Engineer: The target is sporulation protein YabP from Carboxydocella, or possibly one domain of it: MESKKTVTGQRLEVLNREEVIITGVEHVDSFDEQVISLKTNLGNLILKGEGLNITQLNMEEGKLVVQGYLYSLTYAETKGGKSKGIFDKLLK

The starting minibinder is: GEEIEYEIESVQKLKGGKKYLYALRLKVKKNGKVYDVYAVAKVDKKTKKFSINIDVYDDPSDDDPPLSEEELEEIIKEAIKEVKKEQ

Folding the sequences together gives this model.
Amino acid sequence: MESKKTVTGQRLEVLNREEVIITGVEHVDSFDEQVISLKTNLGNLILKGEGLNITQLNMEEGKLVVQGYLYSLTYAETKGGKSKGIFDKLLK
Amino acid sequence: GEEIEYEIESVQKLKGGKKYLYALRLKVKKNGKVYDVYAVAKVDKKTKKFSINIDVYDDPSDDDPPLSEEELEEIIKEAIKEVKKEQ
């Protein structure tokens, strides 16, 4: 149930596919120049791209800014069979 | 030197595959004015090279010269050294 979070808990802004601004970030699970994996208040979020670079991170406000060329932005859903094996291991 | 003071408000440390990342929030005081400074410093595990991104928030009516990029980078590196010593 979503009673723990509001409808307005997250914003995504993509500027020219070269800058991504995300609010509602709870944790950065892992980061590289090609993949950034996040936990957010609306679920796990995976950014894929080239030259990805975290330039701002404010965990008190849950704000993350990433520069680089963005290929995709995907919410990772838990669905039968493949839900969490790799991501859970990377978290530790 | 002694004309600039800073205080570490928060530190977040992240481990990437090839880099460590430090997200810092500092309060920096220069000439009686206080600046909120947010920094992300990445340190390459192999080369030890630093890459630092800095955001400064202050009163828009500030007529004094701002903190220079060089001053800010030195403050951030000093803050990281302090964090490492406390571990």
């Amino acid at each position: 149930m979503e009673s723990k979070k509001t409808v307005t808990g997250q914003r995504l802004e993509v500027l020219n596919r070269e800058e991504v601004i995300i609010t509602g970030v709870e944790h950065v699970d892992s980061f590289d120049e090609q993949v950034i994996s996040l936990k957010t208040n609306l679920g796990n979020l995976i950014l894929k791209g080239e030259g990805l670079n975290i330039t701002q991170l404010n965990m008190e406000e849950g704000k993350l800014v990433v520069q680089g060329y963005l290929y995709s932005l995907t919410y990772a859903e838990t669905k039968g069979g493949k839900s969490k094996g790799i991501f859970d291991k990377l978290l530790k | 030197g002694e004309e600039i003071e800073y205080e570490i408000e928060s530190v977040q440390k992240l481990k990437g595959g090839k880099k460590y990342l430090y997200a810092l929030r500092l309060k920096v005081k220069k000439n009686g004015k206080v600046y909120d400074v947010y920094a992300v410093a990445k340190v390459d595990k192999k080369t030890k090279k630093f890459s630092i991104n800095i955001d400064v928030y202050d009163d828009p009516s500030d007529d004094d010269p701002p903190l220079s990029e060089e001053e800010l980078e030195e403050i951030i590196k000093e803050a990281i050294k302090e964090v490492k010593k406390e571990q």

Analyst: All structures and outcomes here are computer predictions, not measurements.

Engineer: What do the binder replacements K18G and K19Y do in the first trial?

Analyst: They are predicted to be harmful. Lys18, in a loop, has no lasting target contact, but Lys19 on strand 2 rests against target Phe31 and forms a salt bridge with Glu33. Tyrosine cannot supply that charge, which may matter, though the variant has no reliable pose to inspect.

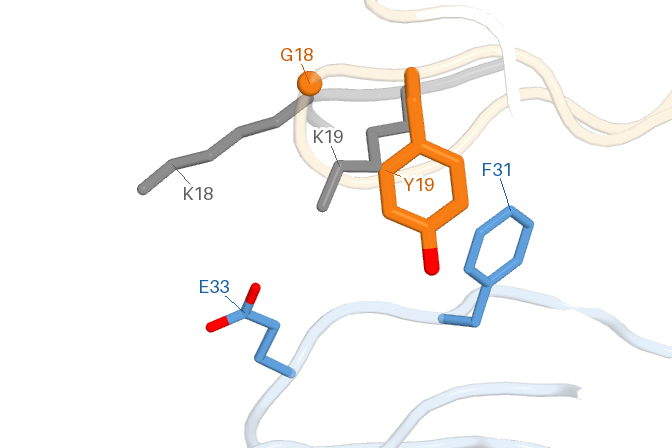
K19Y and K18G near target Phe31 and Glu33, with old side chains gray, new ones orange and target residues blue. Only one of the repeated predictions is pictured each time, with dashes for its possible hydrogen bonds; the discussion ignores those that don't recur across predictions.

Engineer: What about K15M, V40Q and D55Q?

Analyst: That trial is computed to be strongly unfavorable, and the binder cannot be placed with confidence. Lys15 only grazes target Phe31, whereas Val40 on strand 3 lies against the target's Ile54 to Leu57, and Asp55 on strand 4 hydrogen-bonds to its Gln56. Putting a polar glutamine into Val40's partly hydrophobic site is a plausible cause.

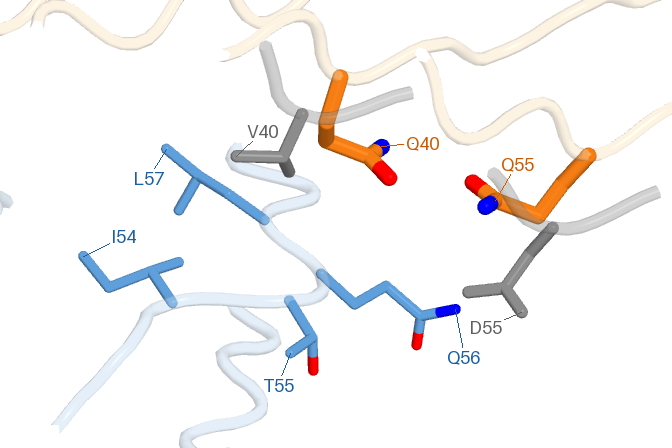
V40Q and D55Q beside target Ile54, Thr55, Gln56 and Leu57.

Engineer: And K19V with K42W?

Analyst: These are predicted to destabilize the complex greatly, leaving no dependable pose. Lys42 on strand 3 hydrogen-bonds to target Asn53 and the backbone of Ile54. A rigid tryptophan probably cannot reproduce that, and valine gives up Lys19's salt bridge.

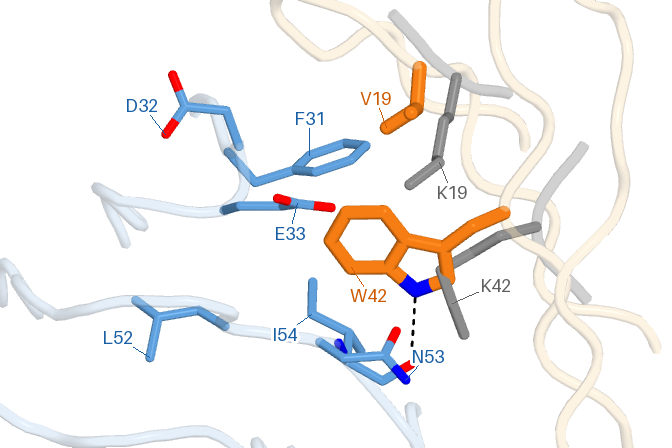
K42W and K19V near target Phe31, Glu33, Asn53 and Ile54.

Engineer: How do G16P and N53T fare?

Analyst: They are predicted to be very harmful, and the binder's position becomes uncertain. Gly16 brushes target Phe31 from a loop, and binder Asn53 on strand 4 leans on target Thr55. Proline may distort the loop, but either replacement could be responsible.

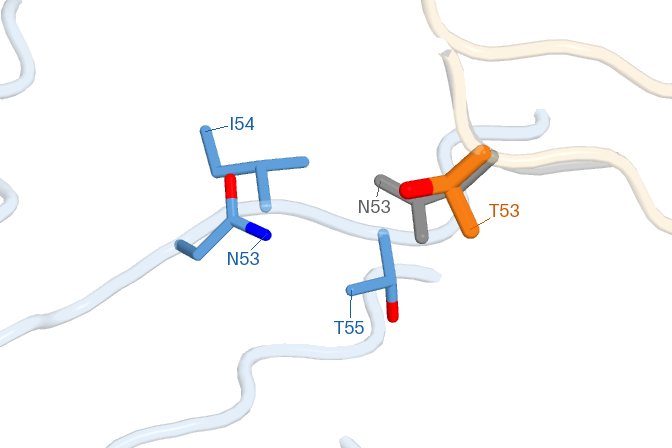
N53T overlaid on the earlier pose, beside target Asn53, Ile54 and Thr55.

Engineer: What happens with Q12Y, K15E and S51R?

Analyst: The combination is computed to be favorable and becomes the template, the design that further trials build on and are compared with. On strand 1, Gln12 touches target Met59, while tyrosine's broad ring also reaches Leu57. Arg51 on strand 4 meets target Asn53, where serine has no steady partner, and Glu15 grazes Phe31 just as lysine does. The added contact surface probably helps, though the credit cannot be divided.

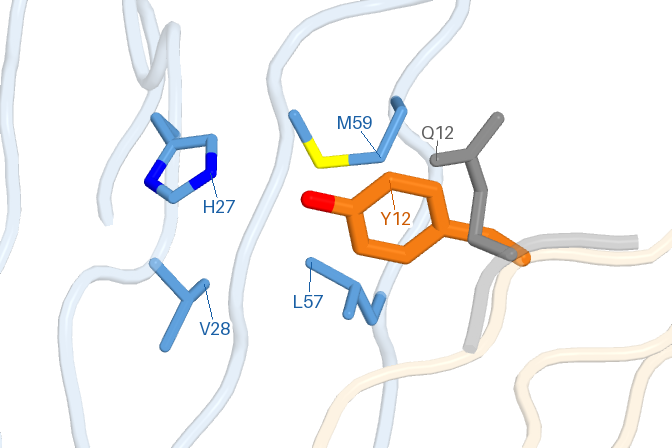
Q12Y among target His27, Val28, Leu57 and Met59.

Engineer: What do G17N, R25N and E86N do to that template?

Analyst: They are predicted to be harmless, but no better, so the template stays. Gly17 only skims target Phe31 from its loop, whereas Asn17 makes a backbone-to-backbone hydrogen bond with it and also hydrogen-bonds to Asp32. Position 25 on strand 2 loses a faint contact with target Glu60, and position 86 in the helix has no steady contact either way.

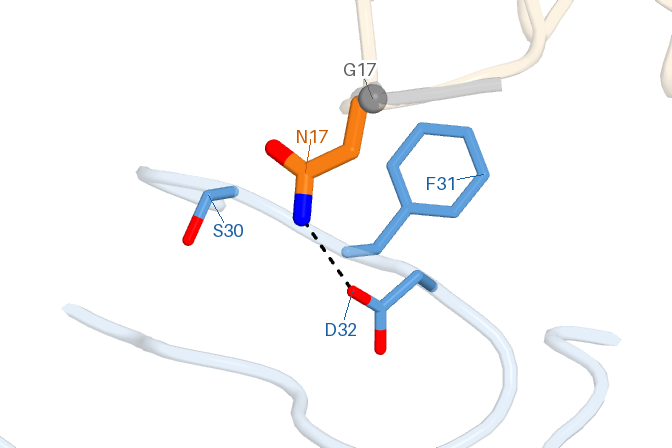
G17N beside target Ser30, Phe31 and Asp32.

Engineer: Suppose G17N comes with Y38N and D59T?

Analyst: That is computed to be neutral. Asn17 makes the same bonds, position 38 on strand 3 loses its light touch on target Asn58, and binder position 59, in a loop, stays out of contact. The extra hydrogen bonds bring no net gain here.

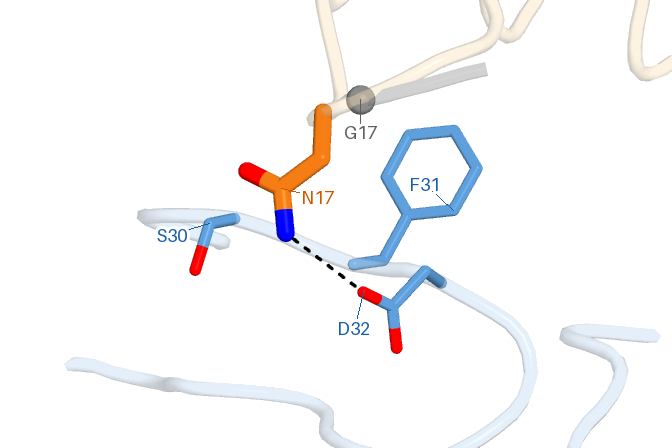
G17N with target Ser30, Phe31 and Asp32.

Engineer: What about L21D and A23Y?

Analyst: The pair is predicted to destabilize the complex severely, and no credible pose emerges. Both sit on strand 2, Leu21 against target Phe31 and Ile54, and Ala23 against Leu57. Burying a charge on this hydrophobic surface is likely costly, and tyrosine may not fit in alanine's space.

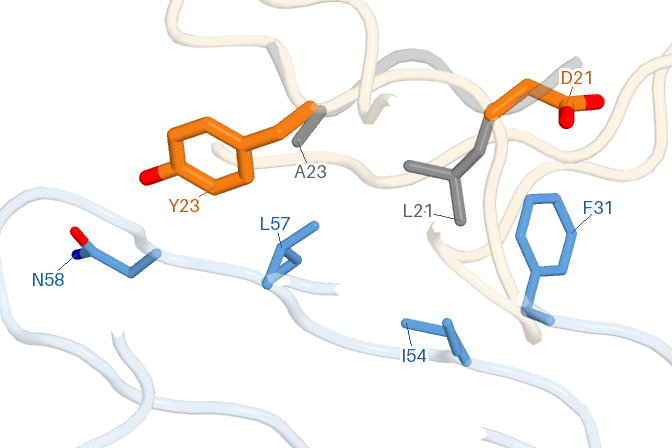
A23Y and L21D overlaid on the earlier pose, near target Phe31, Ile54 and Leu57.

Engineer: And E15D with K19L?

Analyst: This trial is computed to be unfavorable. Asp15 still grazes target Phe31, and Leu19 keeps lysine's contact with that ring, but the salt bridge to Glu33 is gone. So is a hydrogen bond between the binder's Asn53 and the target's Asn53. Hydrophobic contact alone seems insufficient at position 19.

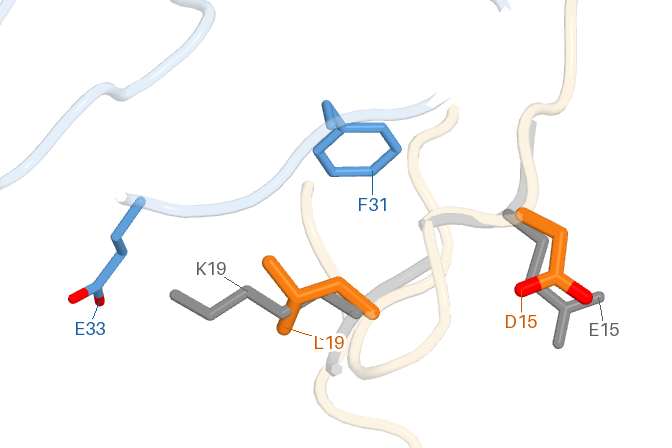
K19L and E15D near target Phe31 and Glu33.

Engineer: How do Y12L, K19L and L21R work out?

Analyst: They are predicted to be highly harmful, with no trustworthy placement of the binder. They remove the ring lying on target Leu57 and Met59, drop the charge paired with Glu33, and put arginine where leucine meets Phe31 and Ile54. As with aspartate, a charge at position 21 is a reasonable suspect.

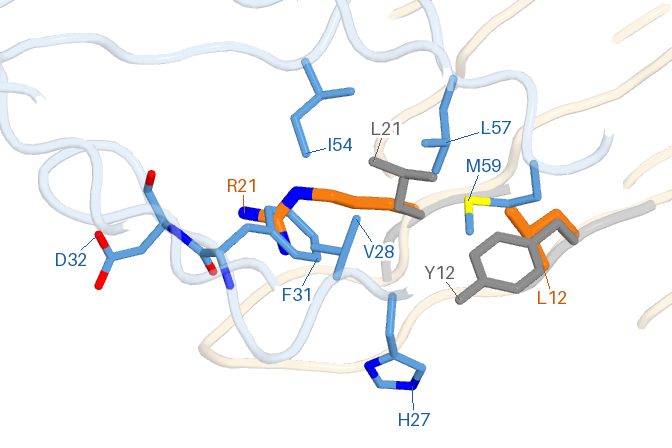
Y12L and L21R overlaid on the earlier pose, near target Phe31, Ile54, Leu57 and Met59.

Engineer: What follows from Y38N and D55T?

Analyst: They are predicted to be harmless, and the template is unchanged. Asn38 brushes target Asn58 as tyrosine does, while binder Thr55 trades aspartate's hydrogen bond to target Gln56 for a glancing contact. That bond appears dispensable.

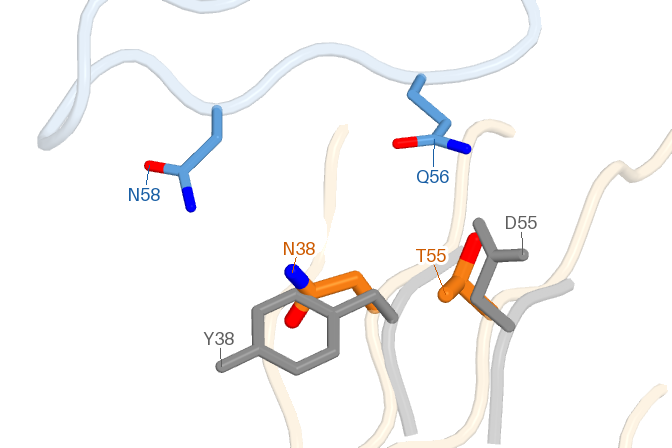
D55T and Y38N beside target Gln56 and Asn58.

Engineer: And K19M with N53Q?

Analyst: Together they are computed to be unfavorable. Binder Gln53 preserves the hydrogen bond to target Asn53 and the contact with Thr55, but Arg51 loses touch with target Asn53. Met19 stays against Phe31 without the salt bridge to Glu33. Either loss could contribute.

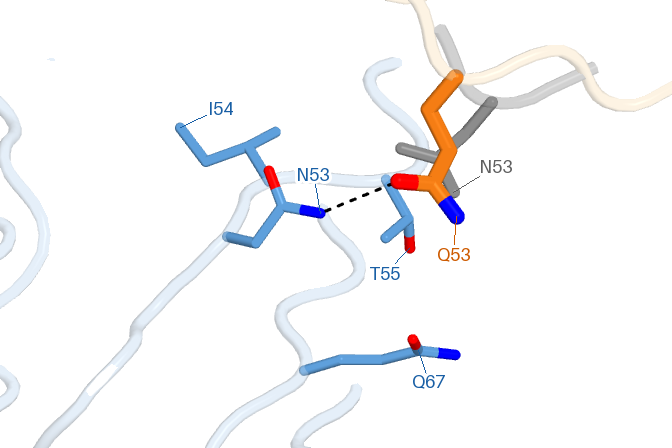
N53Q near target Asn53, Ile54, Thr55 and Gln67.

Engineer: What do L14A and R25N do?

Analyst: They are predicted to stabilize the complex, and both enter the template. On strand 1, Ala14 keeps leucine's contact with target Val28, and Tyr12 gains a hydrogen bond to that valine's backbone. Asn25 only skims target Asn58 and Glu60. The smaller alanine may let the strand settle closer, but neither replacement is tested alone.

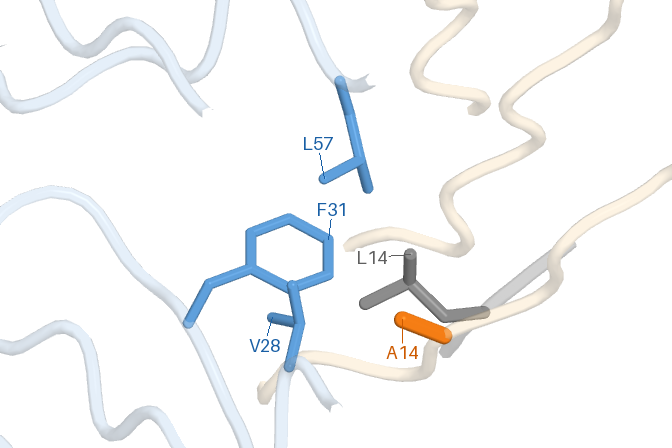
L14A near target Val28, Phe31 and Leu57.

Engineer: What about N25Q, V40I and N53F?

Analyst: The set is predicted to be harmful. Val40 spans target Ile54 to Leu57, whereas the larger isoleucine retains only Gln56 and Leu57. Binder Phe53 loses asparagine's contact with target Thr55, and Gln25 just brushes Glu60. Extra bulk seems to spoil the fit along this target strand.

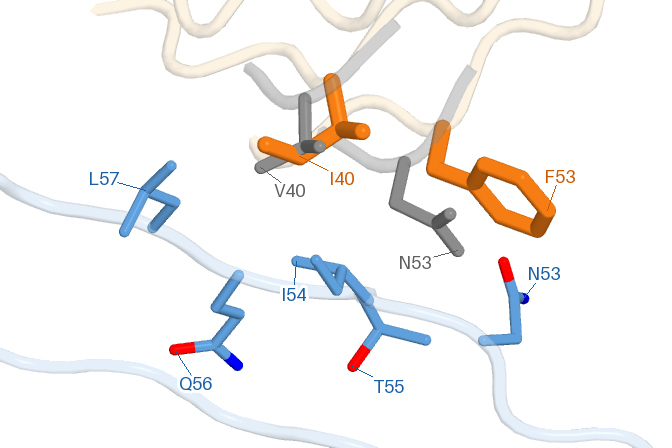
V40I and N53F along target Asn53 to Leu57.

Engineer: How do K18R and K42F compare with the template?

Analyst: They are computed to be unfavorable. Position 18 still has no steady contact. Phe42 lies against target Phe31 and Ile54 but cannot make lysine's hydrogen bonds to Asn53 and the Ile54 backbone, which is the likeliest cost. Arg51 gains a hydrogen bond to target Asn53, while binder Asn53 slips away from Thr55.

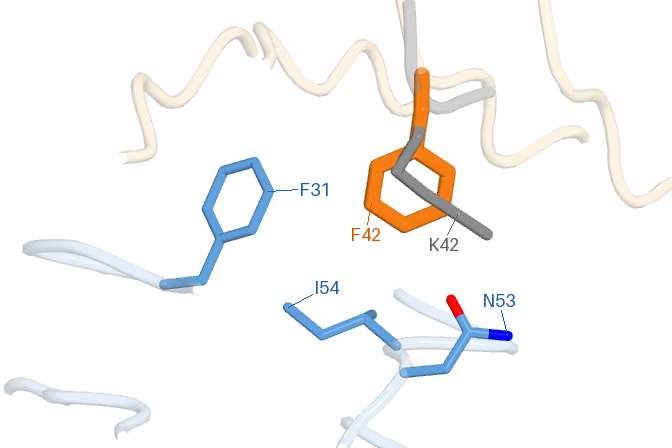
K42F among target Phe31, Asn53 and Ile54.

Engineer: And G17N with D55T?

Analyst: The predicted effect is neutral, so neither is kept. Asn17 again bonds to target Phe31 and Asp32, while binder Thr55 gives up the hydrogen bond to target Gln56. The effects may cancel, or both may be small.

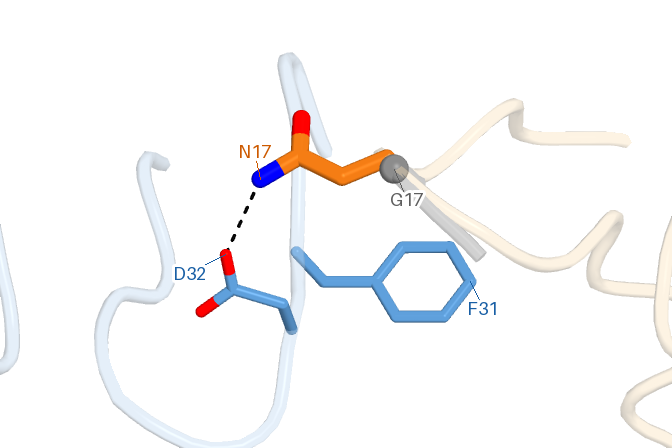
G17N beside target Phe31 and Asp32.

Engineer: What about G17N with V28A?

Analyst: This pair is predicted to be helpful and is carried forward. Asn17 makes its usual bonds to the target's Phe31 backbone and Asp32. Binder position 28, on strand 2, has no steady target contact as valine or alanine. Since the other trials with G17N are neutral, the contacts do not explain this gain.

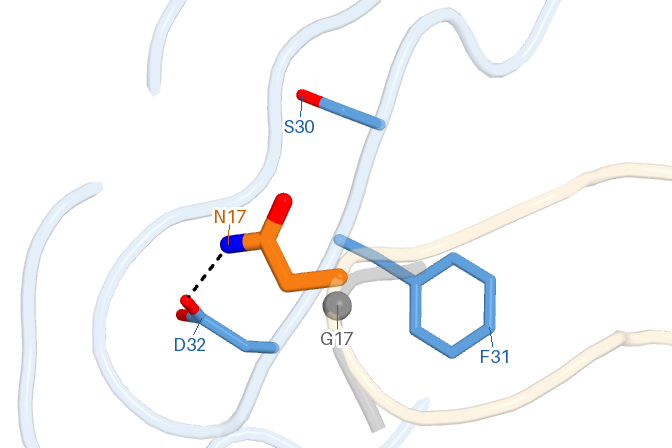
G17N next to target Ser30, Phe31 and Asp32.

Engineer: Which design is best overall?

Analyst: That last template, carrying Q12Y, L14A, K15E, G17N, R25N, V28A and S51R. It is computed to be far more favorable than the start, with a confidently modelled interface. Its sequence is: GEEIEYEIESVYKAEGNKKYLYALNLKAKKNGKVYDVYAVAKVDKKTKKFRINIDVYDDPSDDDPPLSEEELEEIIKEAIKEVKKEQ

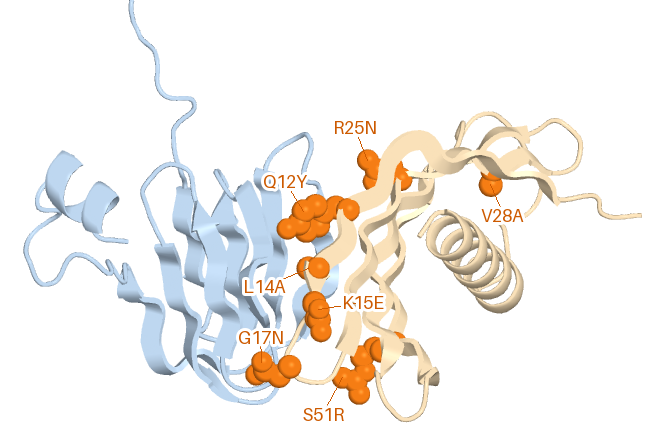
The whole final complex, with the target pale blue, the binder pale orange and side chains that differ from the start as orange spheres.

Engineer: What does this target want from a binder?

Analyst: The predictions favor a sheet that fits closely over target Val28, Phe31, Ile54 and Leu57, using hydrophobic Leu21 and compact Ala14, Ala23 and Val40. Beside these, Tyr12 covers target Leu57 and Met59 and, in the final model, hydrogen-bonds to His27 and the Val28 backbone.

Around that patch they favor polar groups: Lys42 bonding to target Asn53 and the Ile54 backbone, binder Arg51 and Asn53 meeting target Asn53, and Asn17 bonding to Phe31 and Asp32, though without a clear benefit of its own. Lys19 is worth keeping, since every trial replacing it is computed to be unfavorable, although its salt bridge is absent from the final model. Binder positions 38 and 55 tolerate the small polar replacements Y38N and D55T.

The predictions argue against charge at binder position 21, larger side chains at 23 and 40, aromatic rings at 42 and 53, and proline at 16. Each warning is an inference, because these replacements all come in combination with others.